# Fitting a minibinder to an archaeal metal-dependent regulator

The target is a metal-dependent transcriptional regulator from an Archaeoglobales archaeon, possibly a single domain of the full protein.

Target sequence: MREVYIRLAYKALKEGIEIVGPSYFSNKLGVSKPTAQEALIKLAEKNYGDYIPKKGFKLNREGIEKAKEITMKHRLMECLFYELGMSPEVACQEATRLEEHVSTELVTQLRLFFGDRKLCPCGNKIEEEFEDLEVEELEEGL

The starting design is a 78-residue minibinder: SEEEEAHAAMIMAIIKRLFKMVKEESENGASDEEIEAKYEEFKAEQKKKYPALTDEDLELLDELFGVFLLRMRRKRRQ

Predicted complex (target, then binder):
Amino acid sequence: MREVYIRLAYKALKEGIEIVGPSYFSNKLGVSKPTAQEALIKLAEKNYGDYIPKKGFKLNREGIEKAKEITMKHRLMECLFYELGMSPEVACQEATRLEEHVSTELVTQLRLFFGDRKLCPCGNKIEEEFEDLEVEELEEGL
Amino acid sequence: SEEEEAHAAMIMAIIKRLFKMVKEESENGASDEEIEAKYEEFKAEQKKKYPALTDEDLELLDELFGVFLLRMRRKRRQ
Repeated sequence: MREVYIRLAYKALKEGIEIVGPSYFSNKLGVSKPTAQEALIKLAEKNYGDYIPKKGFKLNREGIEKAKEITMKHRLMECLFYELGMSPEVACQEATRLEEHVSTELVTQLRLFFGDRKLCPCGNKIEEEFEDLEVEELEEGL
Repeated sequence: SEEEEAHAAMIMAIIKRLFKMVKEESENGASDEEIEAKYEEFKAEQKKKYPALTDEDLELLDELFGVFLLRMRRKRRQ
């Protein structure tokens, strides 16, 4: 559950939103704004970004690297659940519920298993999606 | 390679059967301990049927079983 916050912050960054407030997360996750704010402050305490009073949370470089790892975990789990017969929407929901409990070892094995041969429910190759973000969205978010 | 693809297909088929077994047992009211015992039987059957299974394949199944069981435990409590 806590991993979903850094993953969604990264998704917002990819969409051009560099600073994300608690309301963004409360709307997407169905949690209270104070709950979302507390989670964002904890991310800042772990040095994944800065919580800017009255503006929101901004990922730093370490936070972006962590978010890439967590996003890959999420995508691999979506691919797994999709292969198991879940719709793309249900696969995303289940991956979000369970990703926090998935070990690095399992992620490594799923990555090898799904590699270049499988598409995630969004239709993109898992590794190519991360490559496309690096240059364009960081520059535009400034 | 064709050999890697055939191995992946075998593993995926086993994963699908594992997912179905956990889901059906949980929906039929089996306890976590009963499902764990069923998993040990399931795993032994796969090892006998598929000599190509490696220790790494079995470790993957063990971890996926844990994830699938956790999924069903959370659904039952809701």

The site on the target is mostly helical. It includes the nonpolar residues Leu80, Phe81, Leu84, Met86, Leu98, Leu106, Leu110 and Phe113, along with the charged or polar Glu83, Glu94, Arg97, His101, Ser103 and Gln109. The binder meets it with helices 1 and 3.

Each round mutates the parent, meaning the best binder so far, and is judged against it. All structures and binding effects here are computed estimates that only experiments could confirm.

## The leucines facing helices 1 and 3

What does Lys16Gln, on binder helix 1, do?

It is predicted to diminish binding sharply. Lys16 only grazes the target's Glu83 and Leu84, yet with glutamine the binder cannot be placed reliably. A positive charge near Glu83 may matter more than the light contact suggests.

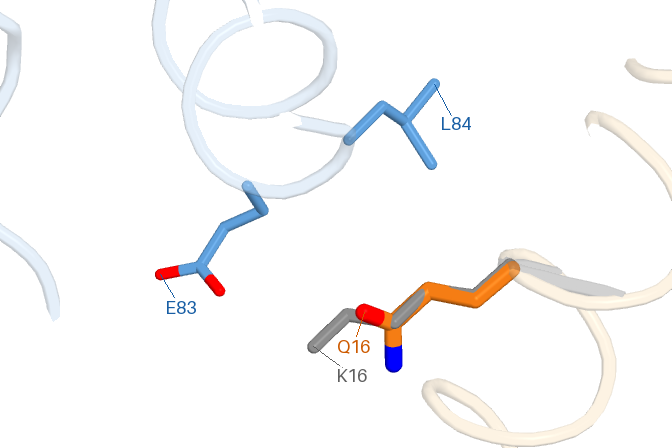
Lys16Gln overlaid on the parent's pose near target Glu83 and Leu84, with the old side chain gray, the new one orange and target residues blue. Throughout, dashed lines are the polar contacts of just the one model drawn; the discussion ignores those that don't recur across predictions.

How does Leu64Phe, on helix 3, compare?

This variant ranks far worse. Leu64 rests against the target's Leu106, whereas phenylalanine yields no dependable binding arrangement. Both are hydrophobic, so the likely difficulty is the size and shape of the ring.

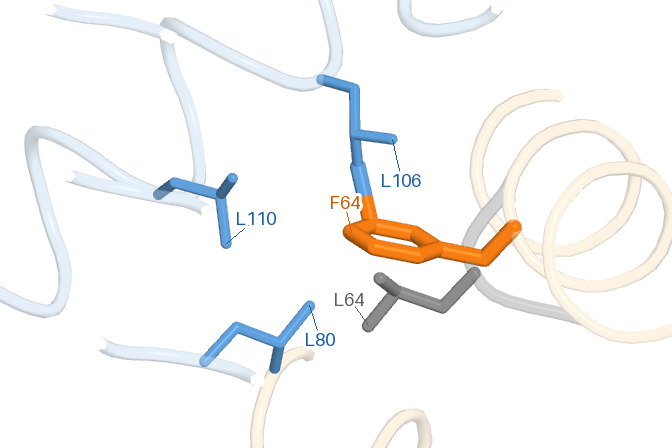
Leu64Phe beside target Leu80, Leu106 and Leu110.

## Around the target's charged residues

What follows from Arg74Glu, late in helix 3?

The mutation is predicted to boost binding. Arg74 hydrogen-bonds to the backbone of the target's Arg97, but also brings two positive charges together. Glu74 merely brushes Arg97 and His101, so relief from repulsion probably outweighs the lost bond. This variant becomes the parent.

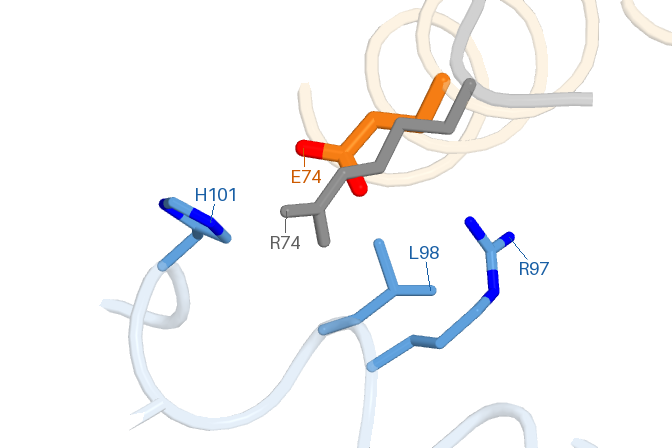
Arg74Glu with target Arg97, Leu98 and His101.

What about Arg71Tyr, one turn earlier?

The result is expected to be a weaker binder. Arg71 forms a salt bridge with the target's Glu94 and lies against Leu98, though it too is near Arg97. Tyrosine contacts Met86, Glu94 and Leu98 without the bridge, while binder Met12 trades target Leu84 for Phe114. A rigid ring may suit this space less well than a flexible chain.

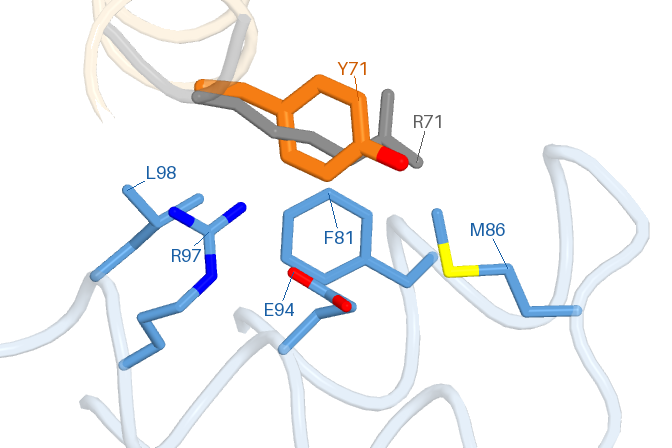
Arg71Tyr among target Phe81, Met86, Glu94, Arg97 and Leu98.

Back on helix 1, how does Lys16Arg fare?

It ranks about level with the parent, which stays. Where lysine makes only glancing contact, arginine forms a salt bridge with the target's Glu83, hydrogen-bonds to its backbone and leans on Leu84. The added contacts bring no predicted gain, but tolerance of arginine supports a role for positive charge.

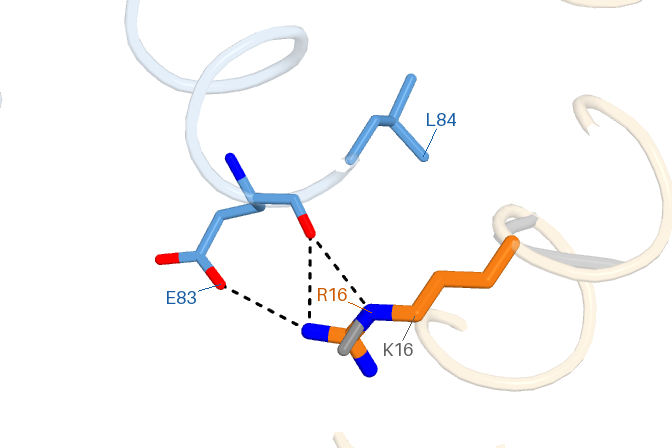
Lys16Arg next to target Glu83 and Leu84.

## Across both binder helices

What happens when Ile15Phe is paired with Glu63Thr?

The pair is predicted to bind much worse. In the parent, Ile15 skims the target's Leu80 and Leu84, while Glu63 hydrogen-bonds to Ser103 and lies against Leu106. The variant has no reliable placement. The ring could crowd helix 1, or threonine could fall short of Ser103; this round cannot separate the two.

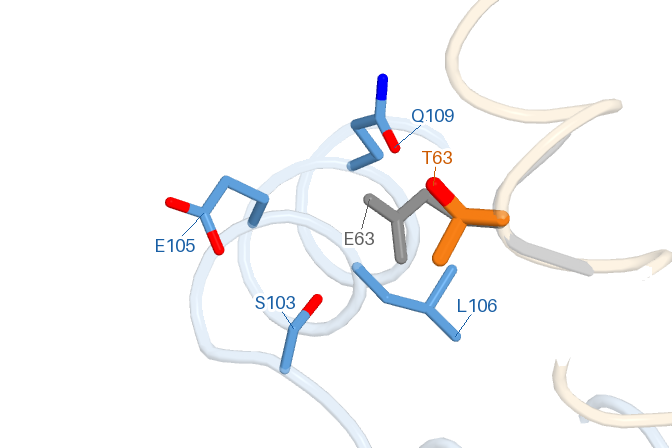
Glu63Thr overlaid on the parent's pose near target Ser103, Glu105, Leu106 and Gln109.

And Arg71Met together with Lys75Leu?

Predicted binding is essentially unchanged, so neither is kept. Met71 gives up the salt bridge to the target's Glu94 but nestles against Phe81, Met86 and Leu98. Position 75 stays at the fringe of Glu94 and Arg97, and binder Met12 loses Leu84. Nonpolar contact and less charge beside Arg97 may compensate for the bridge.

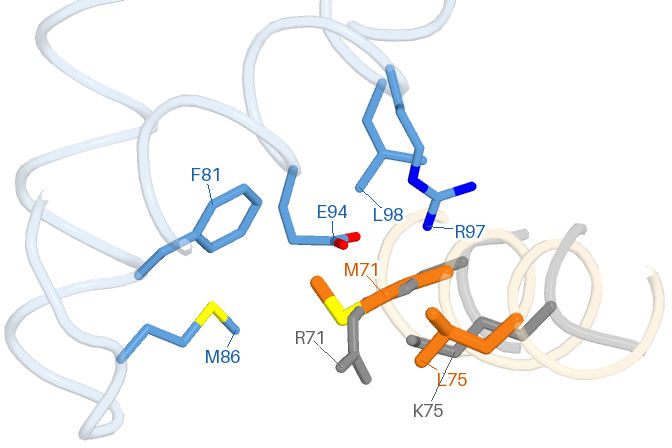
Arg71Met and Lys75Leu with target Phe81, Met86, Glu94, Arg97 and Leu98.

What is the effect of Ile15Leu alone?

It ranks far below the parent. Isoleucine has only slight contact with the target's Leu80 and Leu84, yet its isomer leaves the binding arrangement uncertain. The contacts do not explain this, though isoleucine's branching might help seat the binder's helices.

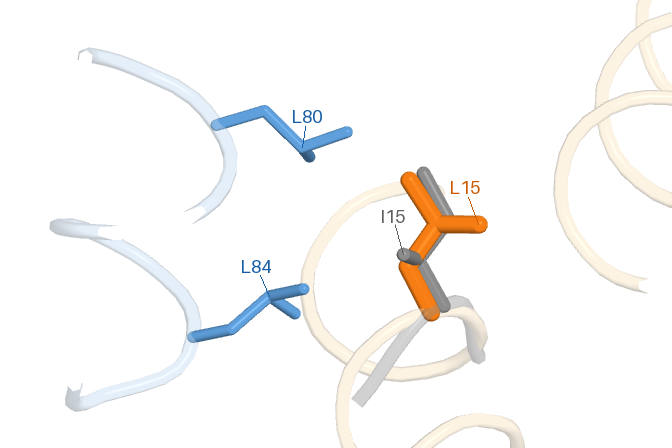
Ile15Leu beside target Leu80 and Leu84.

How about Ala8Met, earlier in helix 1?

This makes no appreciable difference to predicted binding and is not retained. Alanine just reaches the target's Phe113, whereas methionine lies against both Leu112 and Phe113. Elsewhere, binder Lys16 gains a salt bridge to Glu83 and Leu60 reaches Phe113, but Met12 loses Leu84. This edge appears to have room for a longer chain without rewarding it.

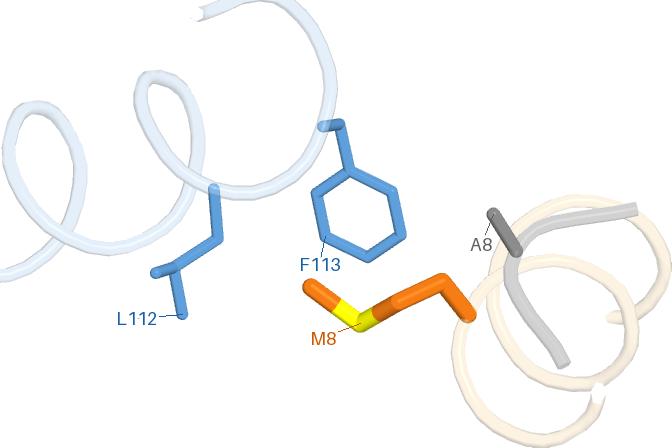
Ala8Met with target Leu112 and Phe113.

## The target's Ser103 loop and its surroundings

What does Glu63Asp do on helix 3?

It is predicted to diminish binding. Aspartate keeps the negative charge and the contact with the target's Leu106, but the hydrogen bond to Ser103 disappears. Being one carbon shorter, it probably cannot span the gap.

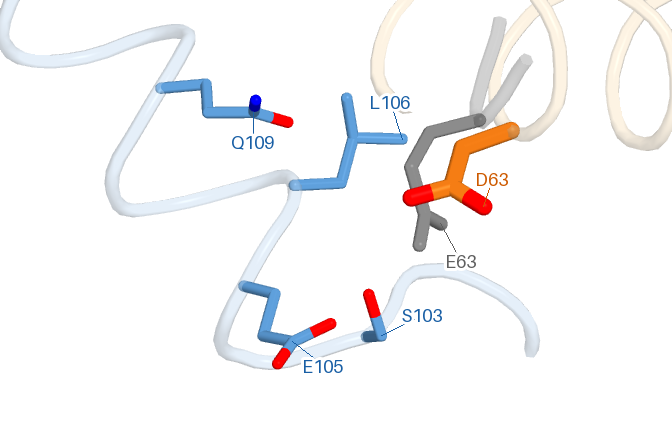
Glu63Asp near target Ser103, Glu105, Leu106 and Gln109.

And Glu63Ser at the same position?

Serine is expected to make a much weaker binder. No trustworthy complex emerges to replace the one in which glutamate meets the target's Ser103 and Leu106. Serine can form hydrogen bonds, but lacks both reach and charge, which may explain why it fares worse than aspartate.

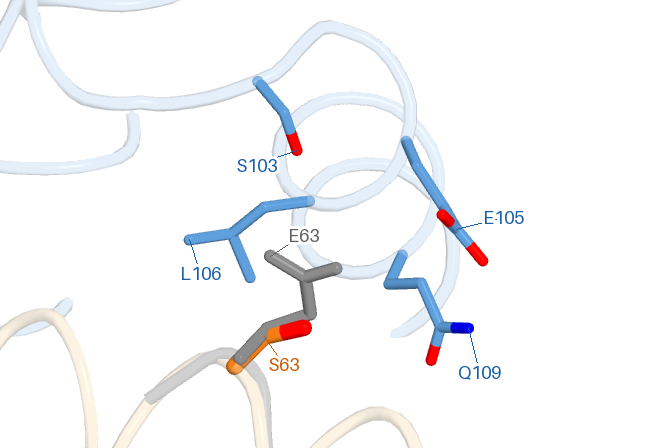
Glu63Ser near target Ser103, Glu105, Leu106 and Gln109.

One turn along, how does Val67Leu compare?

It ranks much worse. Valine sits lightly against the target's Met77, Leu98 and Leu106. Leucine presses on Leu98 and Val102, while binder Leu70 loses Leu98 and Met12 loses Leu84. The larger side chain seems to act as a wedge, gaining contact at its neighbors' expense.

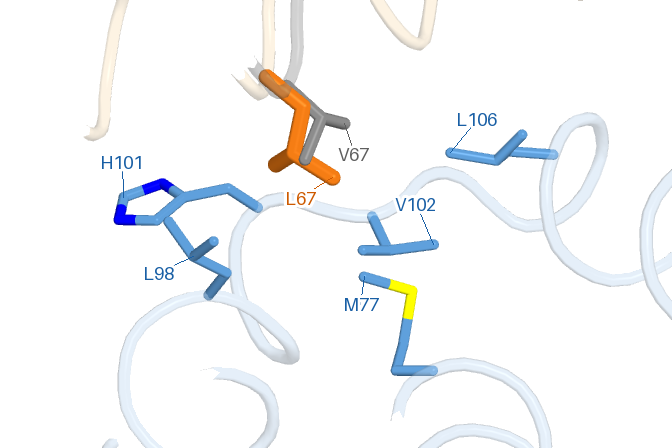
Val67Leu among target Met77, Leu98, His101, Val102 and Leu106.

What if Val67Leu comes with Ile11Tyr on helix 1?

The combination is predicted to bind worse than the parent, though less severely than Val67Leu alone. Tyr11 keeps isoleucine's contact with the target's Phe113 and adds Gln109, while Leu67 now meets His101. Binder Ile15 gains Phe113 and Lys16 bridges to Glu83, but Met12 again loses Leu84. Tyrosine apparently softens the penalty, although it is never tried by itself.

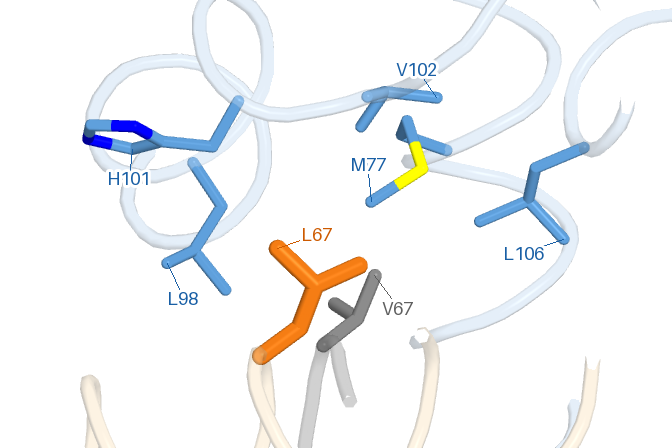
Val67Leu in the variant that also has Ile11Tyr, with target Met77, Leu98, His101, Val102 and Leu106.

How does Leu60Gln, earlier in helix 3, fare?

The variant is expected to be a weaker binder. Glutamine lies against the target's Gln109 just as leucine does. Binder Lys16 gains a salt bridge to Glu83 and Glu63 a hydrogen bond to the Ser103 backbone, while Met12 loses Leu84. A polar amide is probably a poor match for the nearby Leu106.

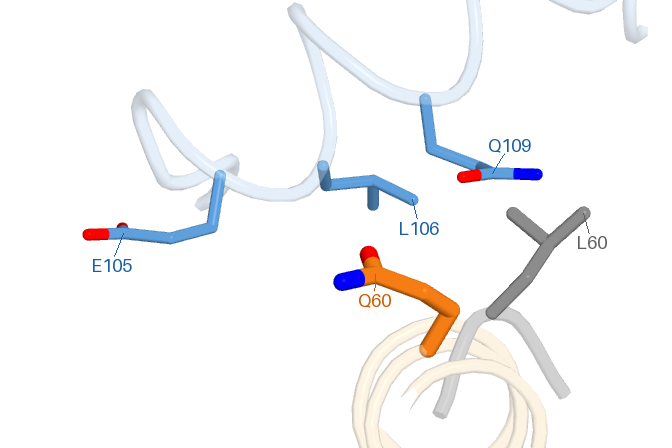
Leu60Gln beside target Glu105, Leu106 and Gln109.

## From the target's Glu83 to Ser103

What comes of Lys16Ala?

It is predicted to diminish binding greatly. Lysine's light touch on the target's Glu83 and Leu84 gives way to a complex that cannot be modelled with confidence. Alanine and glutamine both rank poorly here while arginine holds level, which points to a preference for a long, positive side chain.

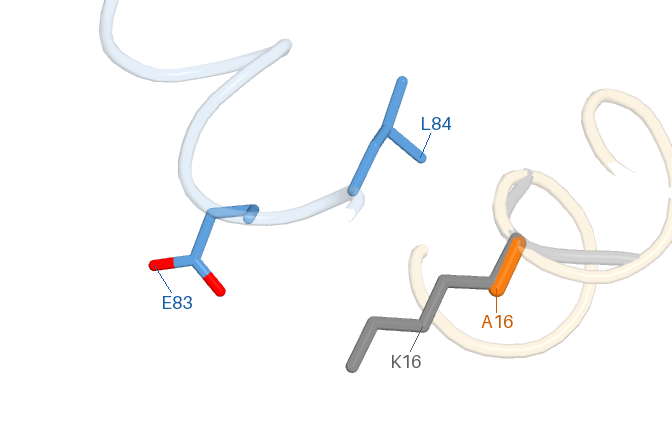
Lys16Ala overlaid on the parent's pose near target Glu83 and Leu84.

What about Glu63Gln combined with Phe68Trp, both on helix 3?

Together they rank far worse, with no dependable placement on the target. In the parent, Glu63 bonds to Ser103 and Phe68 rests on Leu84. Glutamine keeps the length but drops the charge, and tryptophan adds bulk. Either change, or both, could be responsible.

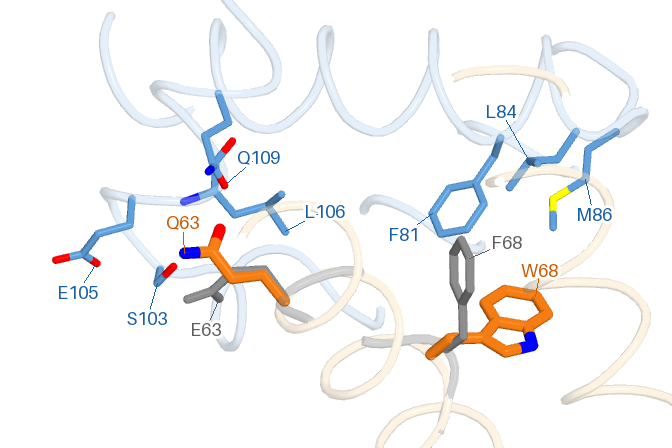
Glu63Gln and Phe68Trp overlaid on the parent's pose, with target Phe81, Leu84, Met86, Ser103 and Leu106.

How does Glu63Arg compare?

This variant is predicted to bind far worse, and its position on the target is unresolved. Arginine is long, but it donates hydrogen bonds where glutamate can accept one from the target's Ser103. Its positive charge may also be unwelcome at the start of a target helix, a setting that often favors acidic groups.

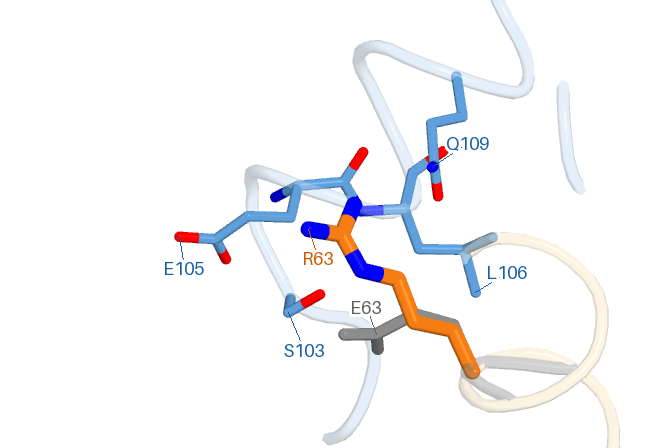
Glu63Arg overlaid on the parent's pose near target Ser103, Glu105, Leu106 and Gln109.

## Along binder helix 3

What happens with Leu60Phe and Glu74Ile together?

The pair is predicted to boost binding. Leu60 rests on the target's Gln109, whereas Phe60 spreads across Leu106, Gln109, Leu110 and Phe113. Ile74 lies against Arg97, which glutamate only brushes, and introduces no repelling charge. Broader nonpolar contact is a plausible reason, but neither mutation can be credited separately. Both pass into the new parent.

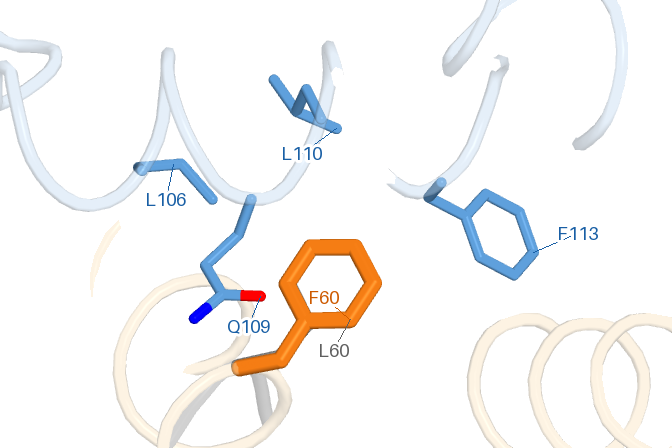
Leu60Phe with target Leu106, Gln109, Leu110 and Phe113.

What is the effect of Val67Pro with Leu70Lys?

The result is expected to be a far weaker binder, and no reliable complex is obtained. In this parent, Val67 contacts the target's Leu106, and Leu70 covers Leu98 and His101. Proline tends to disrupt a helix, and lysine puts charge against a partly nonpolar surface, so either could account for the drop.

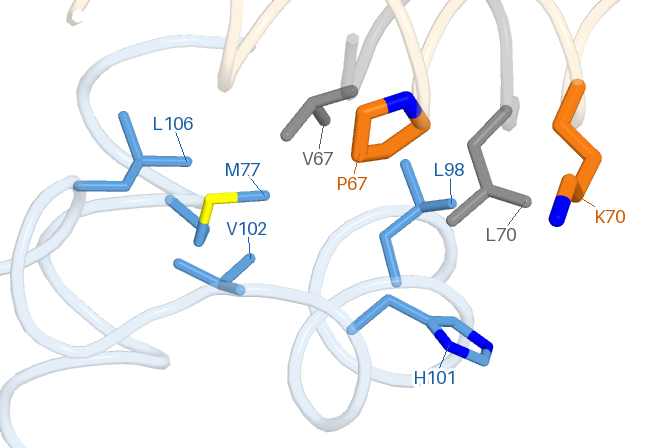
Val67Pro and Leu70Lys among target Met77, Leu98, His101, Val102 and Leu106.

## What this target wants from a binder

The best design overall carries Leu60Phe and Arg74Ile, the latter reached by way of glutamate. It ranks far better than the start, and its interface is predicted with confidence.

Final sequence: SEEEEAHAAMIMAIIKRLFKMVKEESENGASDEEIEAKYEEFKAEQKKKYPALTDEDLEFLDELFGVFLLRMRIKRRQ

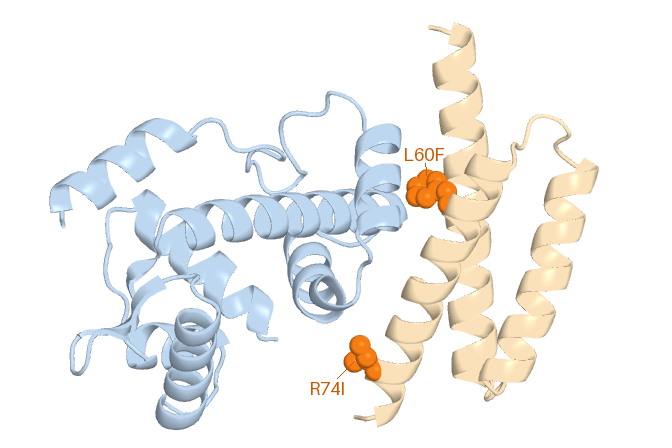
The whole final complex, with the target pale blue, the binder pale orange and side chains that differ from the start as orange spheres.

The predictions favor a broad hydrophobic face. On binder helix 1, Ala8, Ile11 and Met12 meet the target's Phe113, while Met12 and Phe19 cover Leu84. On helix 3, Phe60 spans the target's Leu106, Leu110 and Phe113, Leu64 and Val67 adjoin Leu106, Phe68 rests on Leu84, and Leu70 covers Leu98 and His101. Shape appears to matter: the models prefer isoleucine to leucine at binder position 15, leucine to phenylalanine at 64, and valine to leucine at 67.

Among the binder's polar positions, they favor glutamate at 63 to reach the target's Ser103, and lysine or arginine at 16, near Glu83. Arginine at 71 pairs with the target's Glu94, although methionine holds level when accompanied by Leu75. Position 74 does better with glutamate, or with isoleucine alongside Phe60, than with arginine.

The predictions argue against placing a positive charge at binder position 74, beside the target's Arg97, and against shortening or reversing the charge of Glu63. They also disfavor removing the charge at 16, glutamine at 60, tyrosine at 71, and the pairing of Pro67 with Lys70.